Side-chain changes in a minibinder against the potassium uptake protein TrkA

The binder covers a mostly helical surface of its target, where nonpolar side chains lie among charged and polar ones, bordered by loops and part of a strand. The target is the Trk system potassium uptake protein TrkA from an unclassified Actinomycetota bacterium, possibly a single domain of it. Every structure and binding outcome described here is computed, not measured.

Target sequence: MNVIVAGCGRVGSQLATLLSVDGHNVTVIDRDDAAFQRLGSTFNGVTVKGLAFDVEVLEEAGARECDTFAAVTDLDNTNLMAAEVARKLFSIPHVVARLYNPVRERTYQQLGLDYVCGTTLVADALLDKVKAGHGHHLSALGDVELVEFKVSADAAGKTVHDIEAHHGMRIAAVARRSTTFVPQADTMLERGDVLVASVKDEAFGRITHLMEE

Starting binder, 64 residues: SKIDKLAEIARDLFKNHPDMIDEFFEAKFAKSNTKEEKKEKKKKAKRLVEKGDWEELAEFVLEN

Predicted complex (target, then binder):
């Protein structure tokens, strides 16, 4: 995949490195040459010095052959302008932007921009930990929740089949020590296993005893 | 054209979100030769936004 990462700060450098290690063709844009020092030795892509919404810079970075553009500077309005230029001038099919200040979230939404608000994301994650003791909510599909939790003593020694049958849930994955796997029905759960499971909202109260806090 | 697309982008963003104007031009003209030149370019760009001269603004931004 041909990816442009606009911004080489803490977020951009890490994103660019991860994409490069994953085998993508990555170009990083930053107006400050010193920022590229964050990329380290595992980055094997290209750097372009310049302003993220500058048309000449975007052409040099390969915007006309780009599959994905990520506007991830620490300036929300720069990211917004860069994303709009990438989407509307260069017709890049996948454009994603970092949003730092939640106050601007309505603007990003009104423009239909695919974005991640770091402040909101962190606040939601912290809220989950402040309310810890009921697992980690990963996602929902209607009244079905996808949850992550550590196996308690009450669940240890039971099979996946036993747990699923008696609690109205399905176990999708198990993390045990440094190994993660998709369990079988006869897989025996151990205390300290981390499960990912789907459960209906109405059944959630029945499974809290399976969770180690 | 490049100018027409940039003018449309600038119009949509700056008309709906005028708080962007100062930050955008501060970033665009940061590498100007002097503080006075930077200030003059920012003033001209902001005047073009105020008057709604979007194609002239797009040309000015591309040239500077």
């Amino acid at each position: 995949m041909n990816v442009i990462v606009a911004g080489c700060g803490r977020v951009g450098s890490q994103l660019a490195t991860l994409l490069s290690v994953d085998g993508h063709n990555v170009t990083v844009i930053d107006r400050d040459d010193a920022a590229f020092q964050r990329l380290g030795s595992t980055f094997n892509g290209v750097t372009v010095k310049g302003l993220a919404f500058d048309v000449e810079v975007l052409e040099e970075a390969g915007a006309r052959e780009c599959d994905t553009f990520a506007a991830v500077t620490d300036l929300d309005n720069t990211n917004l302008m860069a994303a709009e230029v990438a989407r509307k001038l260069f017709s890049i099919p996948h454009v994603v932007a970092r949003l730092y200040n939640p106050v601007r979230e309505r603007t990003y939404q009104q423009l239909g921009l695919d974005y991640v608000c770091g402040t909101t994301l962190v606040a939601d994650a912290l809220l989950d930990k402040v309310k810890a003791g009921h697992g980690h909510h990963l996602s929902a599909l209607g009244d079905v929740e996808l949850v992550e939790f550590k196996v308690s003593a009450d669940a240890a020694g039971k099979t996946v089949h036993d747990i699923e049958a008696h609690h109205g849930m399905r176990i999708a994955a198990v993390a045990r020590r440094s190994t993660t796997f998709v369990p079988q029905a006869d897989t025996m759960l151990e205390r300290g296993d981390v499960l990912v499971a789907s459960v209906k909202d109405e059944a959630f109260g029945r499974i809290t005893h399976l969770m180690e806090e | 054209s490049k100018i027409d697309k940039l003018a449309e982008i600038a119009r949509d963003l700056f008309k709906n979100h005028p708080d962007m104007i100062d930050e955008f031009f501060e970033a665009k003209f940061a590498k100007s030769n002097t503080k006075e030149e930077k200030k003059e370019k920012k003033k001209k760009a902001k005047r073009l936004v105020e008057k709604g001269d979007w194609e002239e603004l797009a040309e000015f931004v591309l040239e500077n």

All changes are in the binder. Each variant is made from the running best, initially the starting binder, and compared with it.

Changing leucine 6 to isoleucine and isoleucine 9 to leucine is predicted to impair binding severely. In the starting binder's first helix, Leu6 rests against target Val55 and Leu89, and Ile9 against target Glu84, Val85 and Lys88. The variant cannot be placed reliably on the target. Both changes only move a branch point, which suggests that shape matters here, but their effects cannot be separated.

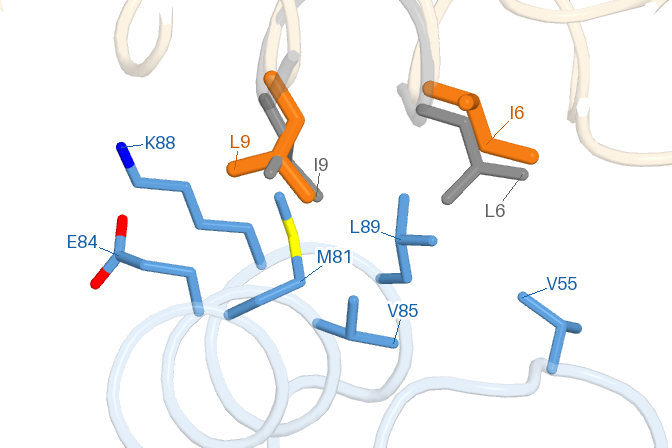
Leucine 6 to isoleucine and isoleucine 9 to leucine near target Val55, Val85, Lys88 and Leu89, with old side chains gray, new ones orange and target residues blue. Each close-up shows one of several predicted models, with close polar atoms joined by dashes; the discussion ignores those that don't recur across predictions.

Versus the running best, the variant with histidine 17 to valine and threonine 34 to serine is predicted to be the stronger binder. Both positions lie in loops. His17 forms a hydrogen bond with target Thr107, whereas Val17 only grazes target Asn77, Leu80 and Thr107. Neither residue at position 34 makes lasting contact, and binder Met20 loses target Leu80. These contacts do not explain the gain. Both changes are carried forward.

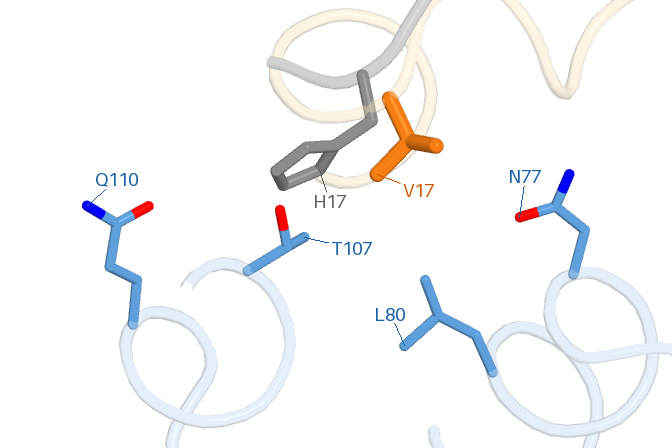
Histidine 17 to valine beside target Asn77, Leu80, Thr107 and Gln110.

With lysine 2 to tyrosine, isoleucine 9 to threonine, phenylalanine 14 to leucine and methionine 20 to phenylalanine, the binder's hold is expected to loosen greatly. In the running best, Lys2 forms a salt bridge with target Glu59, Ile9 lies against target Val85, and Phe14 and Met20 both meet target Met81. No dependable binding position emerges for the variant. Lost charge and altered nonpolar fit could both contribute.

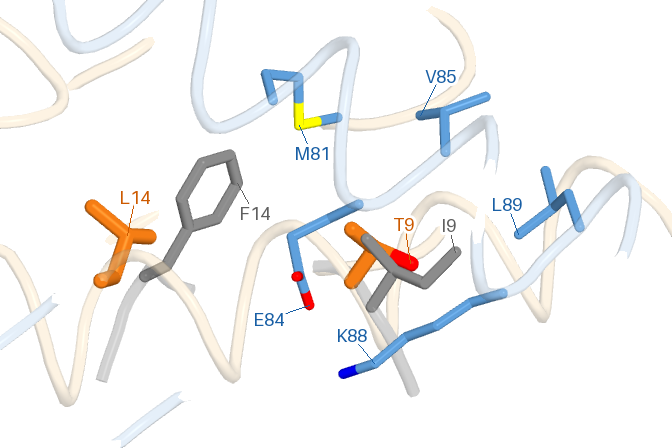
Isoleucine 9 to threonine and phenylalanine 14 to leucine near target Met81, Glu84, Val85, Lys88 and Leu89.

When lysine 2 to tryptophan is assessed alone, the binder is predicted to underperform the running best. Near the start of the first helix, Lys2 pairs with target Glu59 and leans on target Leu89. Trp2 spreads across target Val55, Glu59, Arg64, Leu89 and Phe90, but cannot form the salt bridge. The charge pair seems to be worth more than the broader contact.

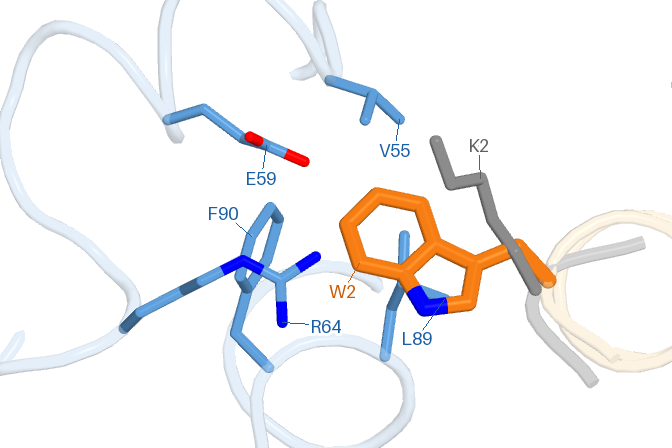
Lysine 2 to tryptophan among target Val55, Glu59, Arg64, Leu89 and Phe90.

For glutamate 23 to lysine with phenylalanine 24 to proline, predicted binding suffers badly. In the second helix, Glu23 makes a hydrogen bond to target Asn77, and Phe24 sits against target Phe53 and Met81. The variant's placement is uncertain. Proline removes the aromatic ring and tends to break helices, while lysine reverses a charge, so either could be responsible.

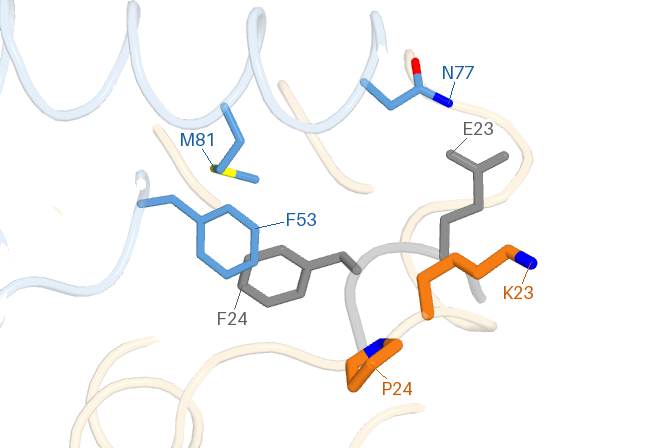
Glutamate 23 to lysine and phenylalanine 24 to proline, laid onto the earlier design's pose near target Phe53, Asn77 and Met81.

In the modelling, isoleucine 9 to leucine with lysine 31 to histidine appears to compromise binding heavily. Leu9 keeps the neighbours of Ile9 and adds target Met81, while loop position 31 stays free of regular contact. Binder Leu6 loses target Val55, and binder Asp12 loses its salt bridge to target Lys88. Both variants carrying Leu9 fare very poorly, which casts suspicion on it without isolating it.

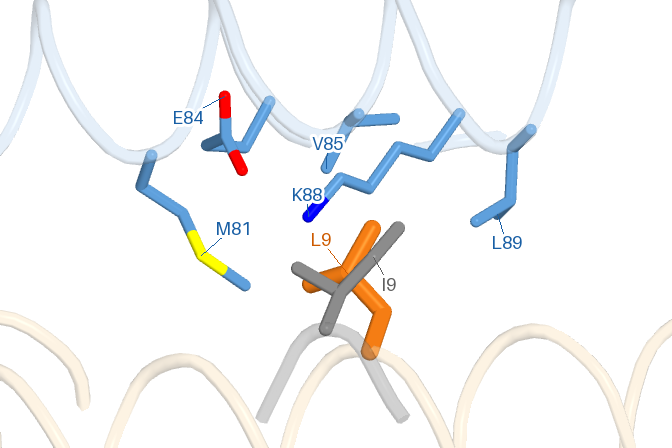
Isoleucine 9 to leucine beside target Met81, Glu84, Val85, Lys88 and Leu89.

Changing asparagine 16 to leucine is predicted to improve binding. At the end of the first helix, Asn16 only brushes target Leu111. Leu16 settles against target Thr107 and Leu111, and binder Leu13 also reaches Leu111. Covering this nonpolar spot with a hydrocarbon side chain plausibly explains the gain. It comes even though binder Leu6 loses target Val55 and Leu89 and the Asp12 salt bridge disappears, so neither seems essential. Leu16 is kept.

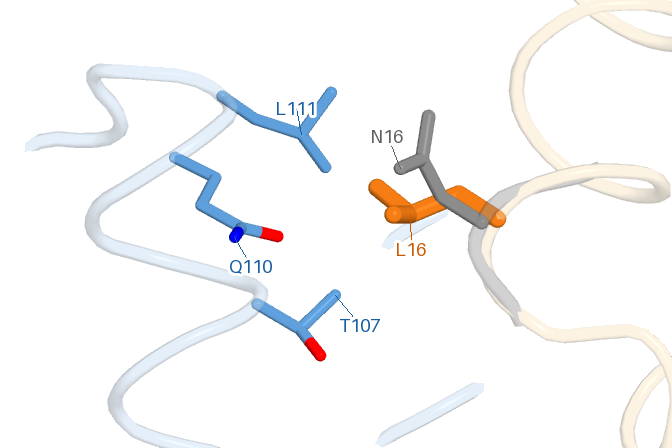
Asparagine 16 to leucine beside target Thr107, Gln110 and Leu111.

Versus the running best, the phenylalanine 24 to glutamine variant is predicted to be a much weaker binder. The ring that lay against target Phe53 and Met81 becomes a polar amide, and no trustworthy complex results. This single change suggests that the patch needs a nonpolar partner.

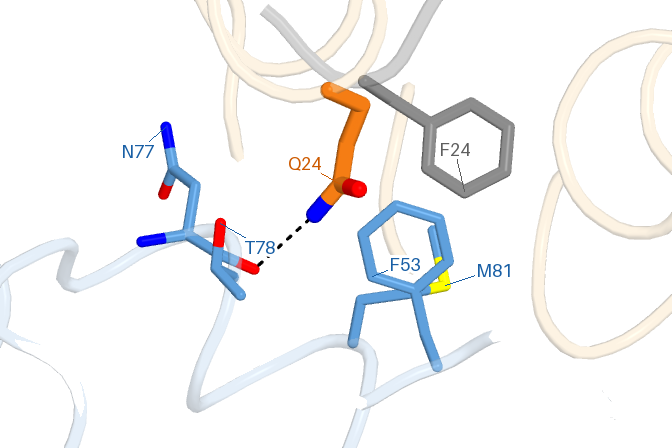
Phenylalanine 24 to glutamine near target Phe53, Asn77, Thr78 and Met81.

Provided phenylalanine 24 is changed to tyrosine, the binder's hold is expected to tighten. Tyr24 keeps a ring against target Phe53 and Met81, and its hydroxyl finds no evident partner. Binder Leu13 loses target Leu111, and binder Glu23 sits less closely against target Asn77. The contacts leave the gain unexplained. Tyr24 joins the running best.

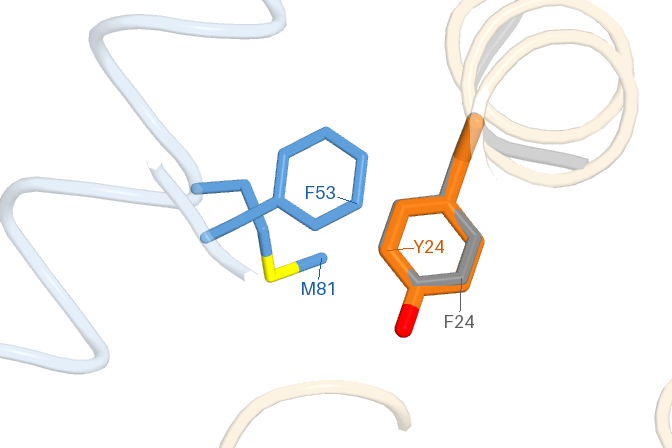
Phenylalanine 24 to tyrosine against target Phe53 and Met81.

When lysine 5 to leucine, alanine 10 to histidine, leucine 13 to valine and alanine 27 to leucine are assessed together, the binder is predicted to outperform the running best. In the first helix, Leu5 retains the contact with target Leu89, His10 lightly meets target Met81, and Val13 still covers target Leu80, Met81 and Glu84. In the second, Leu27 presses against target Phe53, which Ala27 only skimmed. Better nonpolar coverage is a possible cause, but no single change can be credited. All four are carried forward.

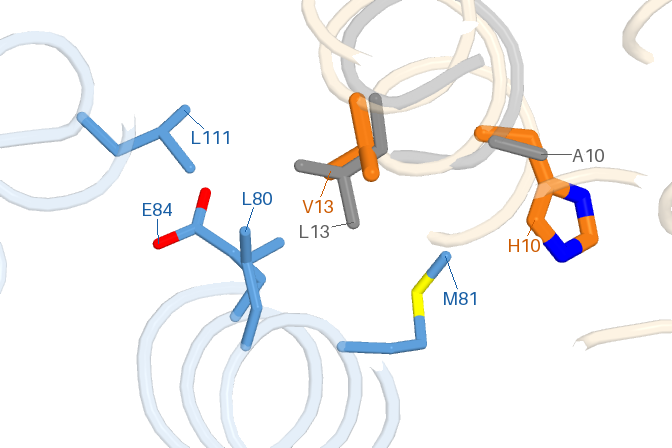
Leucine 13 to valine and alanine 10 to histidine near target Leu80, Met81, Glu84 and Leu111.

For isoleucine 9 to tryptophan, aspartate 19 to tryptophan, methionine 20 to tyrosine and lysine 31 to glutamate, predicted binding suffers severely. The variant has no reliable position on the target. Large rings replace Ile9, beside target Val85, and Met20, beside target Asn77 and Met81, and may crowd the interface. The salt bridge from Asp19 to target Arg104 is also removed. Any benefit from ending the repulsion between Lys31 and target Lys49 is hidden.

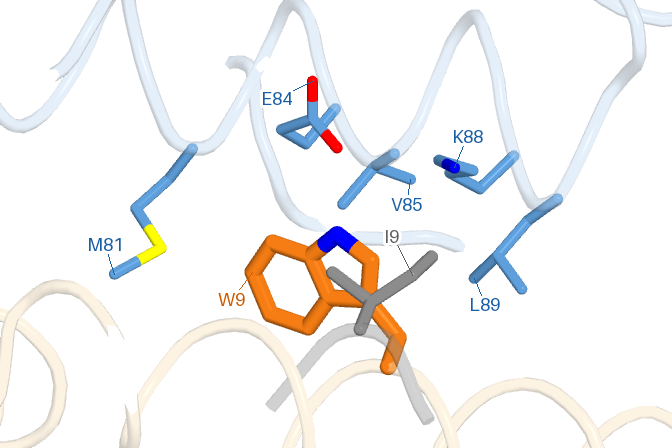
Isoleucine 9 to tryptophan near target Met81, Glu84, Val85, Lys88 and Leu89.

In the modelling, returning tyrosine 24 to phenylalanine appears to be neutral. Either ring meets target Phe53 and Met81. Binder Leu6 regains target Val55 and Leu89, binder Lys28 reaches target Phe53, and binder Lys2 slips off target Leu89. Tyrosine's earlier advantage is not evident in this background, so the hydroxyl seems dispensable. The running best keeps Tyr24.

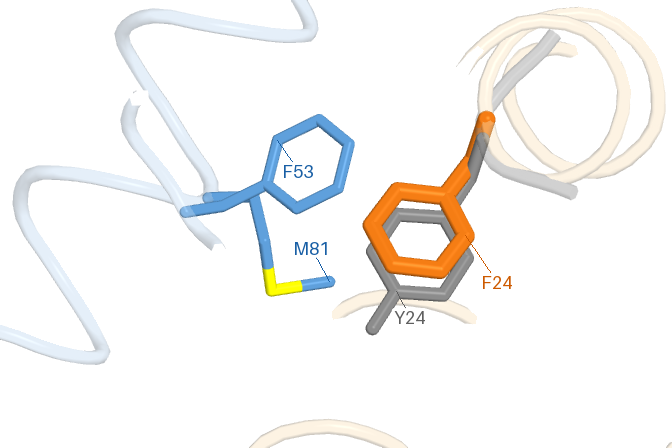
Tyrosine 24 to phenylalanine against target Phe53 and Met81.

Changing tyrosine 24 to leucine is predicted to make little difference to binding. Leu24 keeps target Phe53 and Met81 and adds target Asn77. Binder Met20 loses Met81, while binder Leu6 and Ile9 gain contact with target Leu89. An aliphatic side chain can apparently stand in for the ring. The change is not adopted.

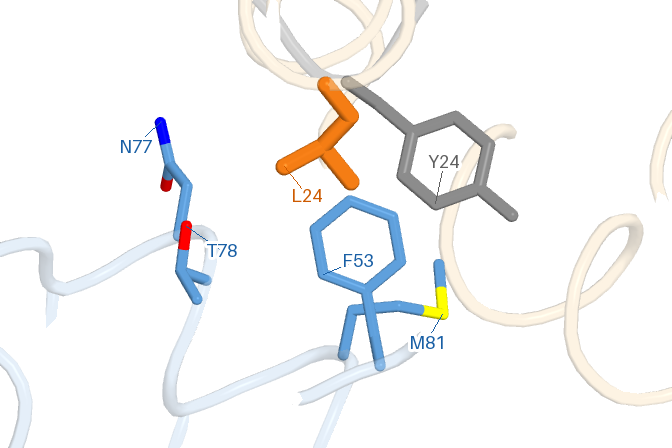
Tyrosine 24 to leucine near target Phe53, Asn77, Thr78 and Met81.

Versus the running best, the variant with aspartate 19 to tryptophan and tyrosine 24 to lysine is predicted to be the weaker binder. In the second helix, Trp19 gives up the salt bridge to target Arg104 for glancing contact with target Asn77 and Thr107. Lys24 still lies along target Phe53 and Met81, but brings a charge to that nonpolar patch. Either change could account for the loss.

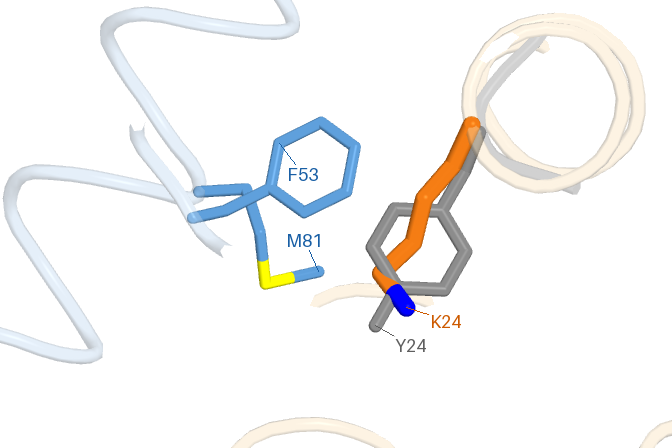
Tyrosine 24 to lysine against target Phe53 and Met81.

Provided tyrosine 24 is changed to isoleucine, the binder's hold is expected to stay about the same. Ile24 keeps target Phe53 and trades target Met81 for Asn77. Binder Leu27 gains target Leu51, and binder Leu6 gains target Leu89. Nonpolar character again seems to matter more here than exact shape. Tyr24 remains.

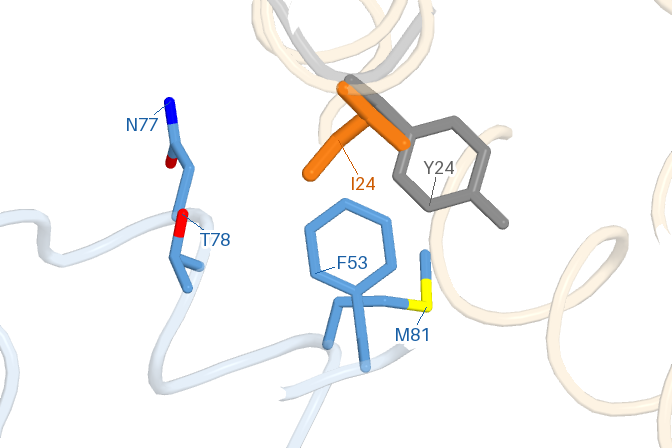
Tyrosine 24 to isoleucine near target Phe53, Asn77, Thr78 and Met81.

When leucine 6 to isoleucine, tyrosine 24 to tryptophan, lysine 31 to arginine and leucine 62 to glutamate are assessed together, the binder is predicted to underperform the running best. Ile6 sits more firmly against target Val55 and Leu89, Trp24 keeps target Phe53 and Met81, and Arg31 makes no persistent contact. Binder Leu27 loses Phe53, perhaps displaced by the larger ring, and binder Lys2 loses Leu89. In the fourth helix, Glu62 puts a charge where leucine met target Val55. The cause is not isolated.

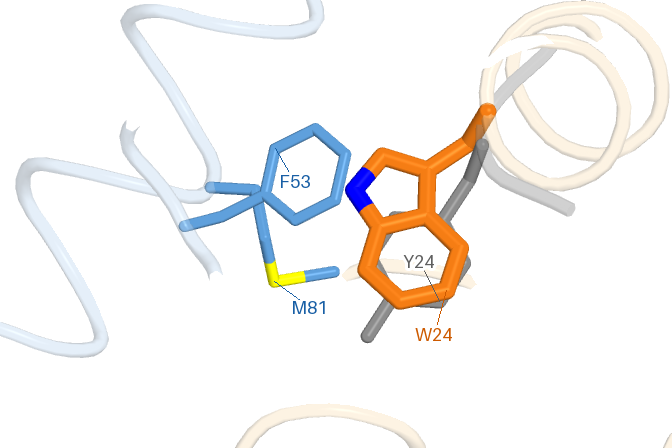
Tyrosine 24 to tryptophan against target Phe53 and Met81.

For leucine 27 to isoleucine, predicted binding is essentially unaffected. Ile27 keeps target Phe53 and adds target Leu51. Binder Lys28 also reaches Phe53, while binder Lys2 loses target Leu89. Either branched side chain seems to suit this spot, and Leu27 stays.

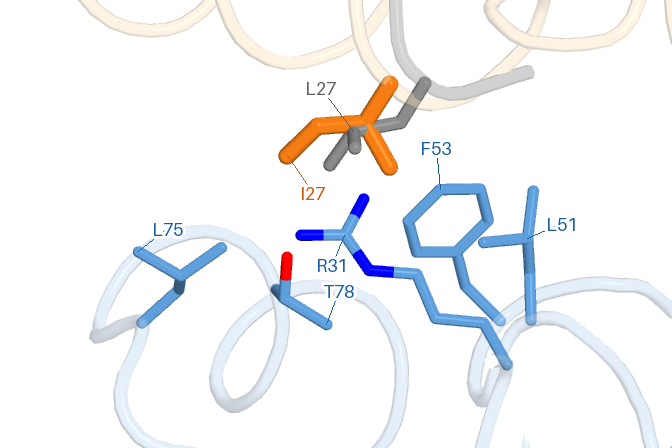
Leucine 27 to isoleucine near target Arg31, Leu51, Phe53, Leu75 and Thr78.

The best design overall carries Leu5, His10, Val13, Leu16, Val17, Tyr24, Leu27 and Ser34. It is predicted to bind far better than the starting binder, and its interface is modelled with confidence.

Final binder: SKIDLLAEIHRDVFKLVPDMIDEYFELKFAKSNSKEEKKEKKKKAKRLVEKGDWEELAEFVLEN

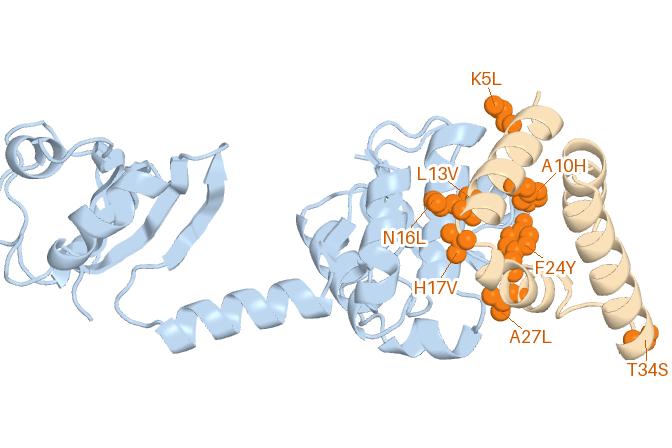
The whole final complex, with the target pale blue, the binder pale orange and side chains that differ from the start as orange spheres.

The predictions favor a nonpolar core on this target. Binder position 24, facing target Phe53 and Met81, takes tyrosine, phenylalanine, leucine or isoleucine about equally well in the final background, and position 27 takes leucine or isoleucine beside Phe53. Leucine is favored over asparagine at position 16, against target Leu111. Binder Val13, Phe14 and Met20 surround target Met81, while Leu5 and Leu62 cover target Leu89 and Val55, respectively. Ile9, against target Val85, is best retained, since every variant altering it fares far worse, although always alongside other changes.

Around this core, the predictions favor binder Lys2 paired with target Glu59. The best design also pairs binder Asp19 with target Arg104, Lys28 with target Asp54 and Glu23 with target Asn77, though none of these is tested alone. The clearest things to avoid are glutamine at position 24 and tryptophan in place of Lys2. With less certainty, the predictions also disfavor proline or lysine at 24, large rings at 9, 19 and 20, and a charge at 62.